# Substitutions in a minibinder modelled against a Selenomonadaceae pyridoxamine 5'-phosphate oxidase

The target is a pyridoxamine 5'-phosphate oxidase from Selenomonadaceae, and the sequence used may cover only one domain.

Target sequence: MNYEQAAAFWTEKDKNTVKMPTDELRTAIEDFIKARNTCALAVADGDFIRCTPLTYKYRAGKFVIFSEGGLKFRALKENKHIALAIYDEYKGPGSAKSLQVTGIAAVIGADDPDYAAQLDSLDINAAHMQKLHLTLILITPTTLEYLDAALRDKSYSPRQCLKTS

Starting 68-residue minibinder: SDEDDRQMAELIVFKYFMVQDRIVEEGEEKGESEEVVRAKGRAAEEKYGKILMDFLEEVAARKAAAAQ

This is the structural model for those sequences.
Amino acid sequence: MNYEQAAAFWTEKDKNTVKMPTDELRTAIEDFIKARNTCALAVADGDFIRCTPLTYKYRAGKFVIFSEGGLKFRALKENKHIALAIYDEYKGPGSAKSLQVTGIAAVIGADDPDYAAQLDSLDINAAHMQKLHLTLILITPTTLEYLDAALRDKSYSPRQCLKTS
Amino acid sequence: SDEDDRQMAELIVFKYFMVQDRIVEEGEEKGESEEVVRAKGRAAEEKYGKILMDFLEEVAARKAAAAQ
Repeated sequence: MNYEQAAAFWTEKDKNTVKMPTDELRTAIEDFIKARNTCALAVADGDFIRCTPLTYKYRAGKFVIFSEGGLKFRALKENKHIALAIYDEYKGPGSAKSLQVTGIAAVIGADDPDYAAQLDSLDINAAHMQKLHLTLILITPTTLEYLDAALRDKSYSPRQCLKTS
Repeated sequence: SDEDDRQMAELIVFKYFMVQDRIVEEGEEKGESEEVVRAKGRAAEEKYGKILMDFLEEVAARKAAAAQ
């Protein structure tokens, strides 16, 4: 099966999935996100790709990541489209639980005049953060793809998709 | 909250380690002596140690006030 045939198969399979009600799915995804604090962030600019394990906060429907620097900012300077993954350790098919997020990043440097205001809007103490001089990466999700093997026990498809915009 | 305080302390420590790694890495790139690298490391330790201590004292004062 080539890539195009595989993509068509996926699209057709999704039409036949048993979907959770949207409000129930949103709650499950937010519970999953809030129970964890670590993600793998993927950024890219053409062939320049970085995948970085990072900690996050989740506030007002957005992922909040503080970073010192590194090669990910080469890509983020040119391309604000990101993917990130949050996942549990895989312990077999009945244990699968993960989230794939597609979204848009805003990169706000510590010297940006909006830095303190952005942190205040997220209920994060700007005074302490400014002393650390960490760059804020603020991610607005557009698609959240949730995998939870336990959803089969409720007769739902284990793969669910929530679009936020 | 206690979780917010923990996360802040963790970020301070994380930044300190990142700065230490950067000092060593840049020292190697620039051919700096061990004495120069160690002096930069001590300065960073002093700076971030003070930031952490000031934060923990603020947390302790807040908790003491709440217990009254």

The target site comprises strand residues K57, R59 and F66, helix residues H128, M129, K131 and L132, and loop residues E68, H133 and L134. Binding has not been measured; every structure and outcome here is computed.

Each round alters the working design, the best so far, and is compared with it. Substitutions always refer to the binder. The starting design has no reliable placement on the target.

## Round 1: F14->W

F14->W, in helix 1, leaves predicted binding about the same. The larger ring lies against target E68, whereas F14 had no dependable contacts, but this brings no evident advantage. F14 stays.

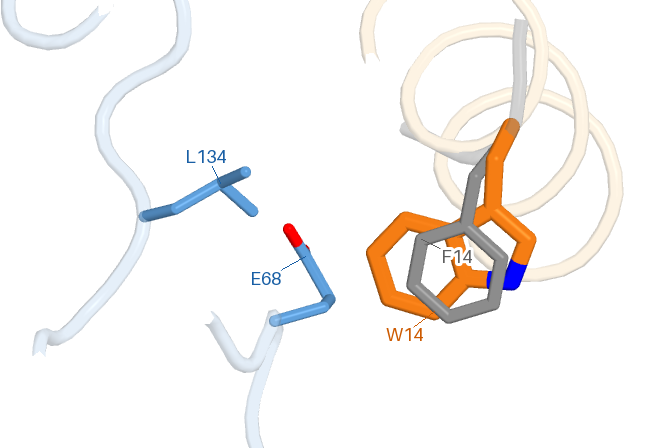
F14->W near target E68 and L134, with the old side chain gray, the new one orange and target residues blue. The close-ups each come from a single predicted structure, whose polar contacts are dashed; the text goes by what most predictions agree on, which may be fewer bonds.

## Round 2: M18->K

The calculation is essentially indifferent to M18->K in helix 1. With either the hydrophobic methionine or the charged lysine, the binder's position is uncertain, so no contacts can be compared. M18 stays.

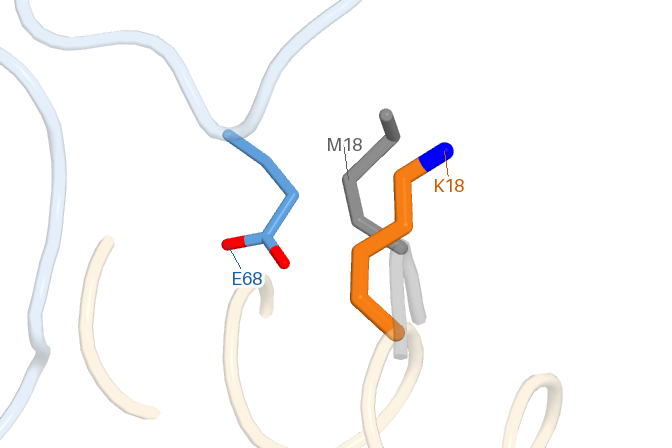
M18->K with target E68.

## Round 3: L11->Y + M18->E

L11->Y + M18->E is predicted to impair binding. The pair adds a bulky ring and a negative charge to helix 1, but neither design docks reliably, and the contacts offer no explanation. Both substitutions are dropped.

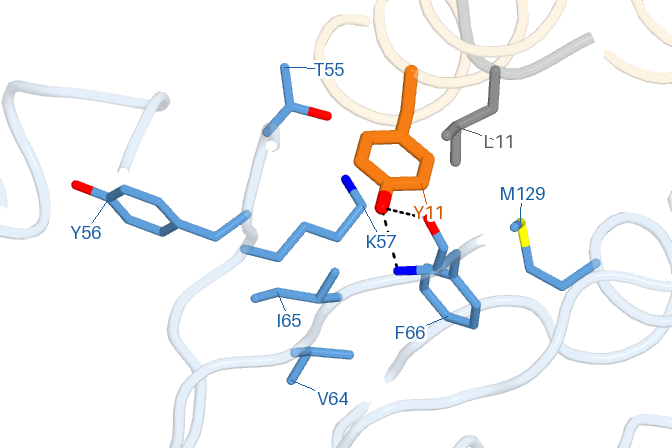
L11->Y among target residues including K57, F66 and M129.

## Round 4: I51->N + E58->R

I51->N + E58->R is disfavored by the calculation. In helix 2, a hydrophobic residue becomes polar and a charge is reversed. The binding geometry remains unresolved, leaving the cause unknown, and the starting design stands.

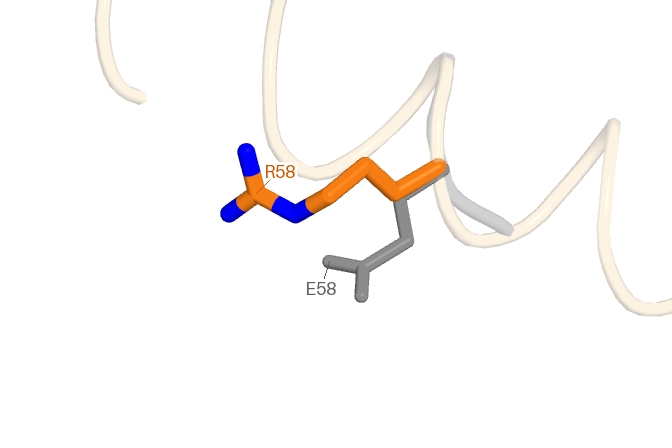
E58->R with the old binder laid onto the new pose and no target residue close enough to draw.

## Round 5: Q7->W + F17->N

With Q7->W + F17->N, both in helix 1, the modelled interaction gets stronger. The previously unplaced binder now has a defined position, with W7 resting against target K57, F66, I124 and M129. N17 has no consistent partner on the target.

A broad indole ring can cover both hydrophobic side chains and the aliphatic stem of a lysine, making W7 a plausible anchor, although its effect is not separated from that of N17. Both enter the working design.

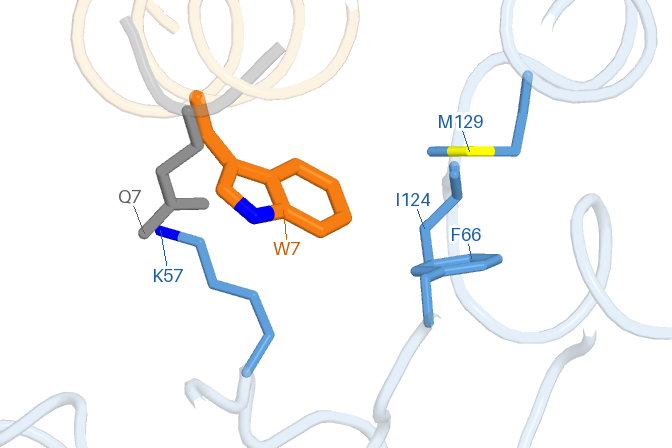
Q7->W with target K57, F66, I124 and M129.

## Round 6: E58->Y

E58->Y, in helix 2, is predicted to improve binding. The glutamate hydrogen-bonds to target H128, while the tyrosine lies against that histidine and hydrogen-bonds to target N125. Combining ring contact with a polar bond probably suits this part of the target helix. Y58 is carried forward.

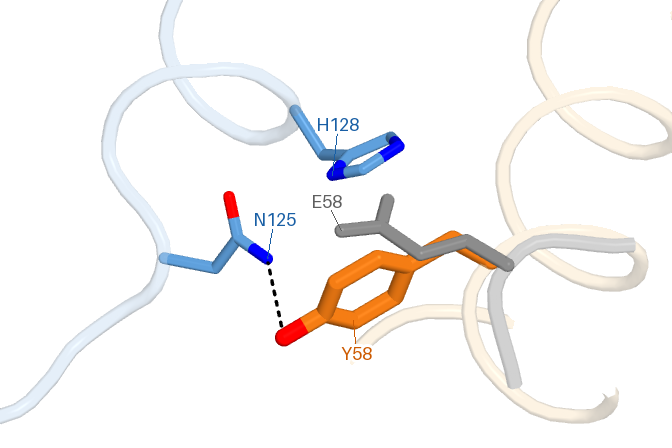
E58->Y with target N125 and H128.

## Round 7: W7->F + Y58->E

The modelled interaction gets weaker with W7->F + Y58->E. In helix 1, the smaller F7 keeps target K57 and F66 but no longer reaches I124 or M129. In helix 2, E58 touches and hydrogen-bonds to target H128, giving up the bond to N125. Binder E3 also loses its salt bridge to target K57.

Undoing the previous gain could account for the decline, so the cost of the smaller ring is uncertain. W7 and Y58 remain.

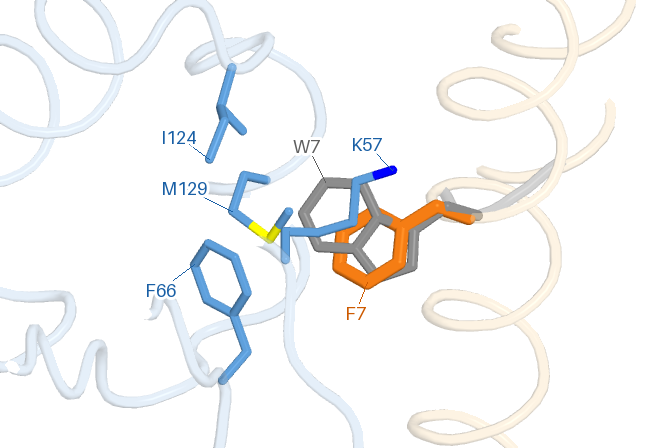
W7->F with target K57, F66, I124 and M129.

## Round 8: E3->D + W7->Q

E3->D + W7->Q, early in helix 1, is strongly disfavored by the calculation. D3 lacks the salt bridge that E3 makes to target K57. Q7 hydrogen-bonds to that lysine but abandons the tryptophan's contacts with target F66, I124 and M129. A polar amide is probably a poor cover for this hydrophobic patch, though the lost bridge may also matter. Neither change is kept.

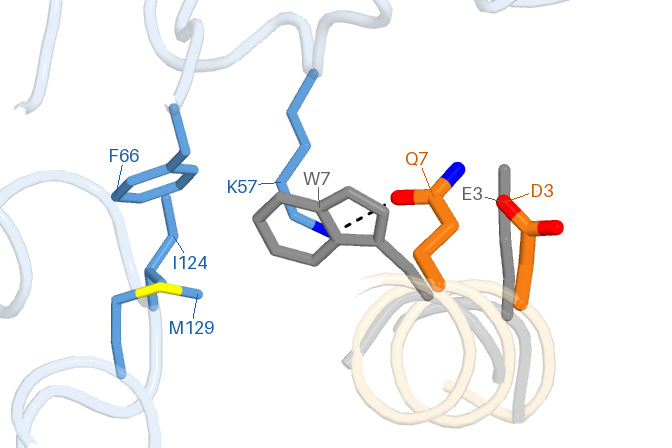
W7->Q and E3->D with target K57, F66, I124 and M129.

## Round 9: M8->Y + Y58->E

The calculation favors M8->Y + Y58->E. In helix 1, Y8 preserves the methionine's contacts with target H128 and M129, extends to L132 and hydrogen-bonds to the H128 backbone. E58 trades the tyrosine's contacts for a hydrogen bond to H128. Binder K15 gains a bond to the target H133 backbone, while W7 loses target M129 and binder I51 loses target K131.

This sequence differs from the round 5 design only at position 8, so the advance over that design belongs to Y8, probably through its wider surface and its hydroxyl. Y8 and E58 are adopted.

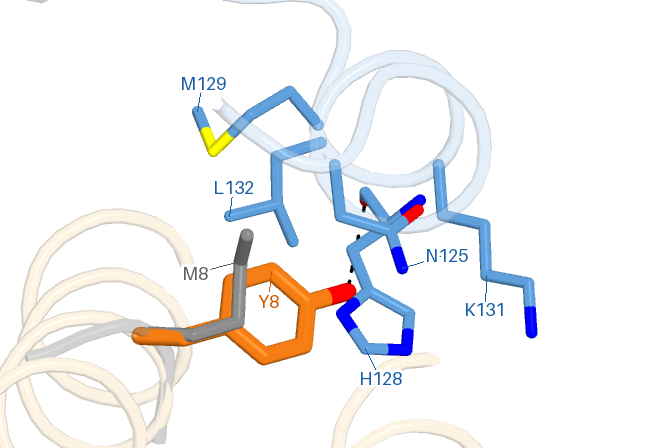
M8->Y with target N125, H128, M129, K131 and L132.

## Round 10: K15->R

K15->R, in helix 1, is predicted to impair binding. The lysine forms a salt bridge with target E68, lies along E68, L132 and L134, and hydrogen-bonds to the backbone of L132 and H133. Arginine keeps both leucine contacts and the L132 bond but loses E68 and H133. Its broad guanidinium group apparently fits between these loops less well than a compact amine of the same charge. K15 stays.

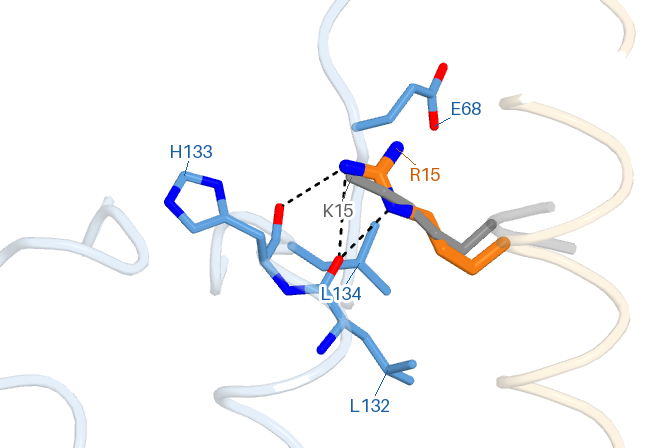
K15->R with target E68, L132, H133 and L134.

## Round 11: M18->F + E58->K

The modelled interaction gets much weaker with M18->F + E58->K. F18 extends the methionine's contact with target E68 to G69, and binder L11 and F14 both reach target L134. K58 loses the hydrogen bond to target H128 and puts a positive charge near target K131. Repulsion is a plausible cause, but a cost from the bulky F18 cannot be excluded. The pair is discarded.

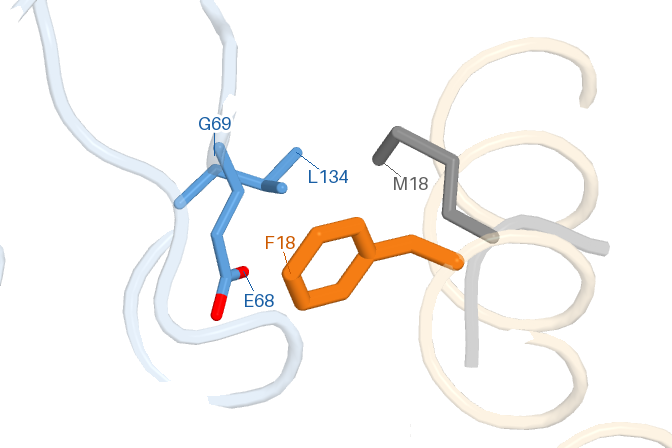
M18->F with target E68, G69 and L134.

## Round 12: E3->R + L11->N

E3->R + L11->N, in helix 1, is predicted to impair binding severely. R3 exchanges the salt bridge to target K57 for a hydrogen bond to the target K34 backbone. N11 touches target L134 but loses the leucine's contacts with F66 and M129. Binder D4 picks up target K57, and W7 regains M129.

Both changes look chemically mismatched, placing a base near a lysine and an amide among hydrophobic residues, and their costs cannot be separated. E3 and L11 remain.

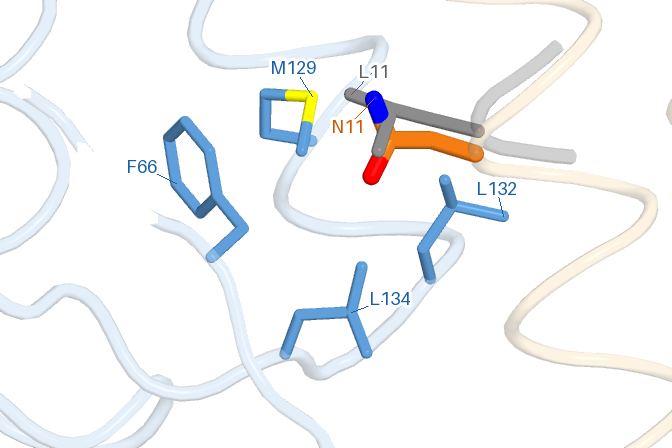
L11->N with target F66, M129, L132 and L134.

## Round 13: R22->F

R22->F, further along helix 1, makes little difference to predicted binding. The arginine only grazes target E68, and the phenylalanine has no persistent target contact, although binder F14 gains L134. Position 22 seems peripheral in this design, and R22 stays.

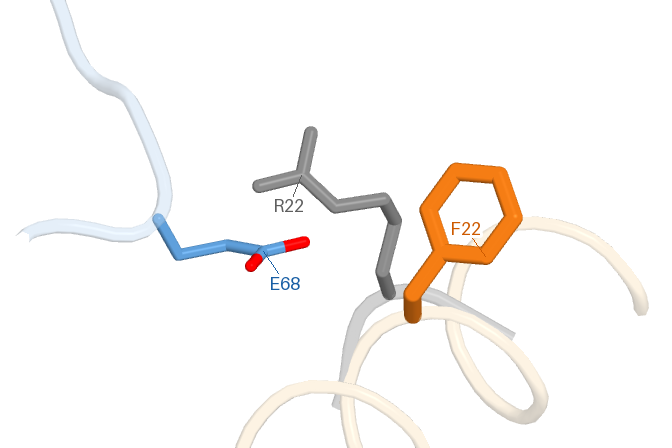
R22->F with target E68.

## Round 14: D4->Y + I12->W

The calculation strongly disfavors D4->Y + I12->W in helix 1. Y4 gives up the aspartate's salt bridge to target R59, instead touching H128 and M129 and hydrogen-bonding to H128. W12 contacts target L132, as isoleucine does. Binder W7, L11 and F14 gain target M129, L134 and S67, respectively.

The added contacts evidently do not compensate for what is lost, perhaps the charge pair or a good fit at position 12. Neither substitution is retained.

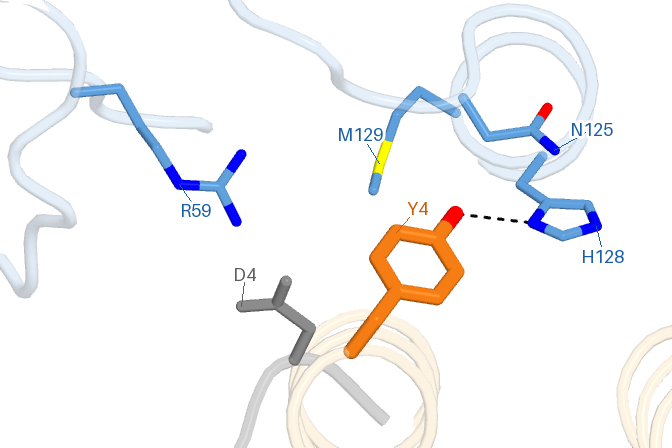
D4->Y with target R59, N125, H128 and M129.

## Round 15: R22->Q + E58->D

With R22->Q + E58->D, the modelled interaction gets much weaker. Q22 turns a marginal contact with target E68 into a hydrogen bond, while the shorter D58 loses the bond to target H128 and only brushes it. Since position 22 tolerates phenylalanine, insufficient reach at 58 is the likelier cause, though it is not tested alone. The working design is unchanged.

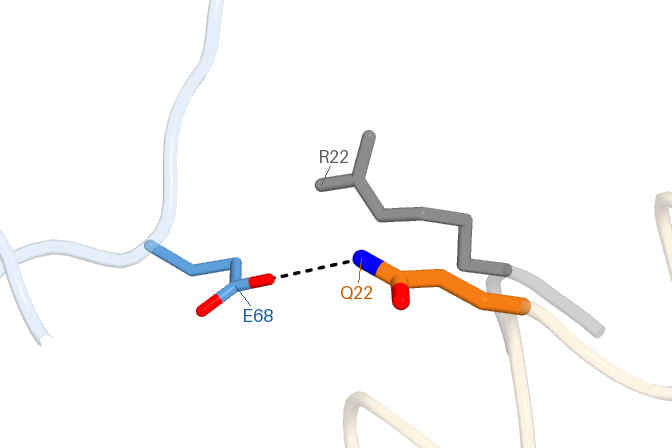
R22->Q with target E68.

## Round 16: D4->E + K15->R

D4->E + K15->R, in helix 1, is disfavored by the calculation. E4 keeps the bridge to target R59 and adds K57, which binder E3 loses. R15 holds target L134 and the backbone bonds to L132 and H133 but again loses E68. Binder W7 gains target M129, and L11 gains L132 and L134.

Arginine is unfavorable alone, so E4 need not be harmful. The lost E68 bridge is common to both R15 variants and may explain both results. D4 and K15 remain.

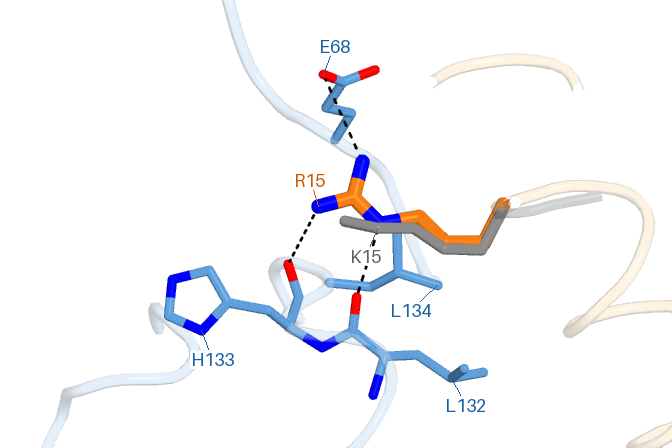
K15->R with target E68, L132, H133 and L134.

## Round 17: E3->D + M18->A

E3->D + M18->A, in helix 1, is predicted to improve binding. D3 maintains the salt bridge to target K57, and A18 still touches target E68. Binder F14 gains contacts with E68 and L134.

The small alanine may let the helix settle against these loops, but neither substitution is isolated. D3's compatibility here also points toward the loss of W7 as the main problem in round 8. Both are adopted.

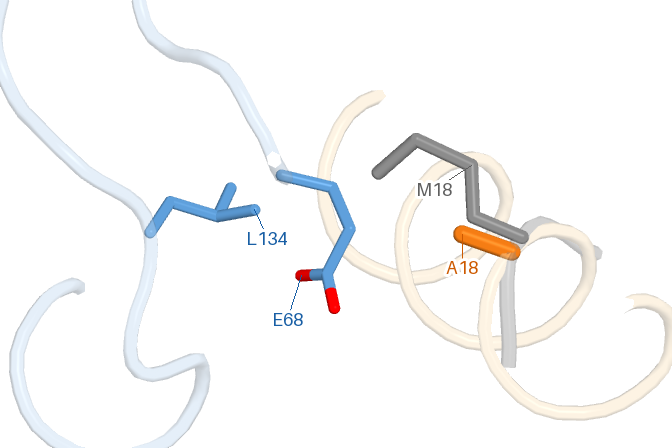
M18->A with target E68 and L134.

## The resulting design

The round 17 design is the best overall, with a confidently modelled interface and much stronger predicted binding than the start. It carries E3->D + Q7->W + M8->Y + F17->N + M18->A.

Final sequence: SDDDDRWYAELIVFKYNAVQDRIVEEGEEKGESEEVVRAKGRAAEEKYGKILMDFLEEVAARKAAAAQ

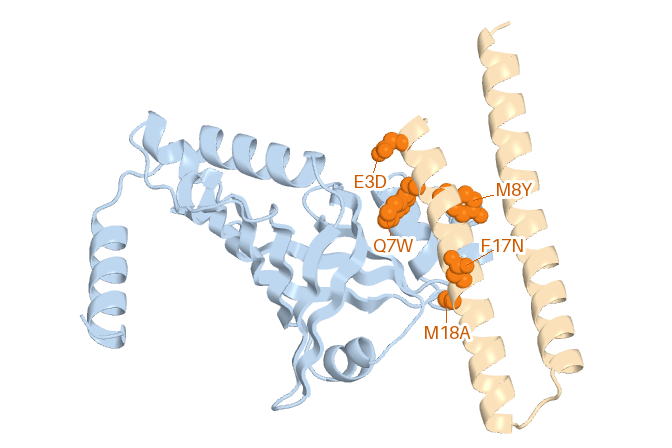
The final complex, with the target pale blue, the binder pale orange and side chains that differ from the start as orange spheres.

## What the predictions favor at this site

The predictions favor an interface carried mainly by one face of binder helix 1. At its start, acidic residues at 3 and 4 pair with target K57 and R59. A large aromatic at 7, tryptophan in the best design, covers target K57 and F66. Tyrosine at 8 spans target H128, M129 and L132 and bonds to the H128 backbone. Hydrophobic binder residues fill the middle, with L11 against target F66, M129 and L134, I12 against L132, and F14 against E68 and L134.

Lysine at 15 links target E68 to the L132 backbone. A small residue at 18 fits beside E68, and binder R22 forms a salt bridge to it in the final model, though that position appears tolerant. From helix 2, F55 rests on target H128, and position 58 suits a side chain long enough to hydrogen-bond to the target helix, either glutamate or tyrosine.

The clearest substitution to avoid is arginine at 15. With less certainty, because they come in pairs, the predictions also disfavor polar amides at 7 or 11, a positive charge at 3 or 58, aspartate at 58, and bulky aromatics at 4, 12 or 18.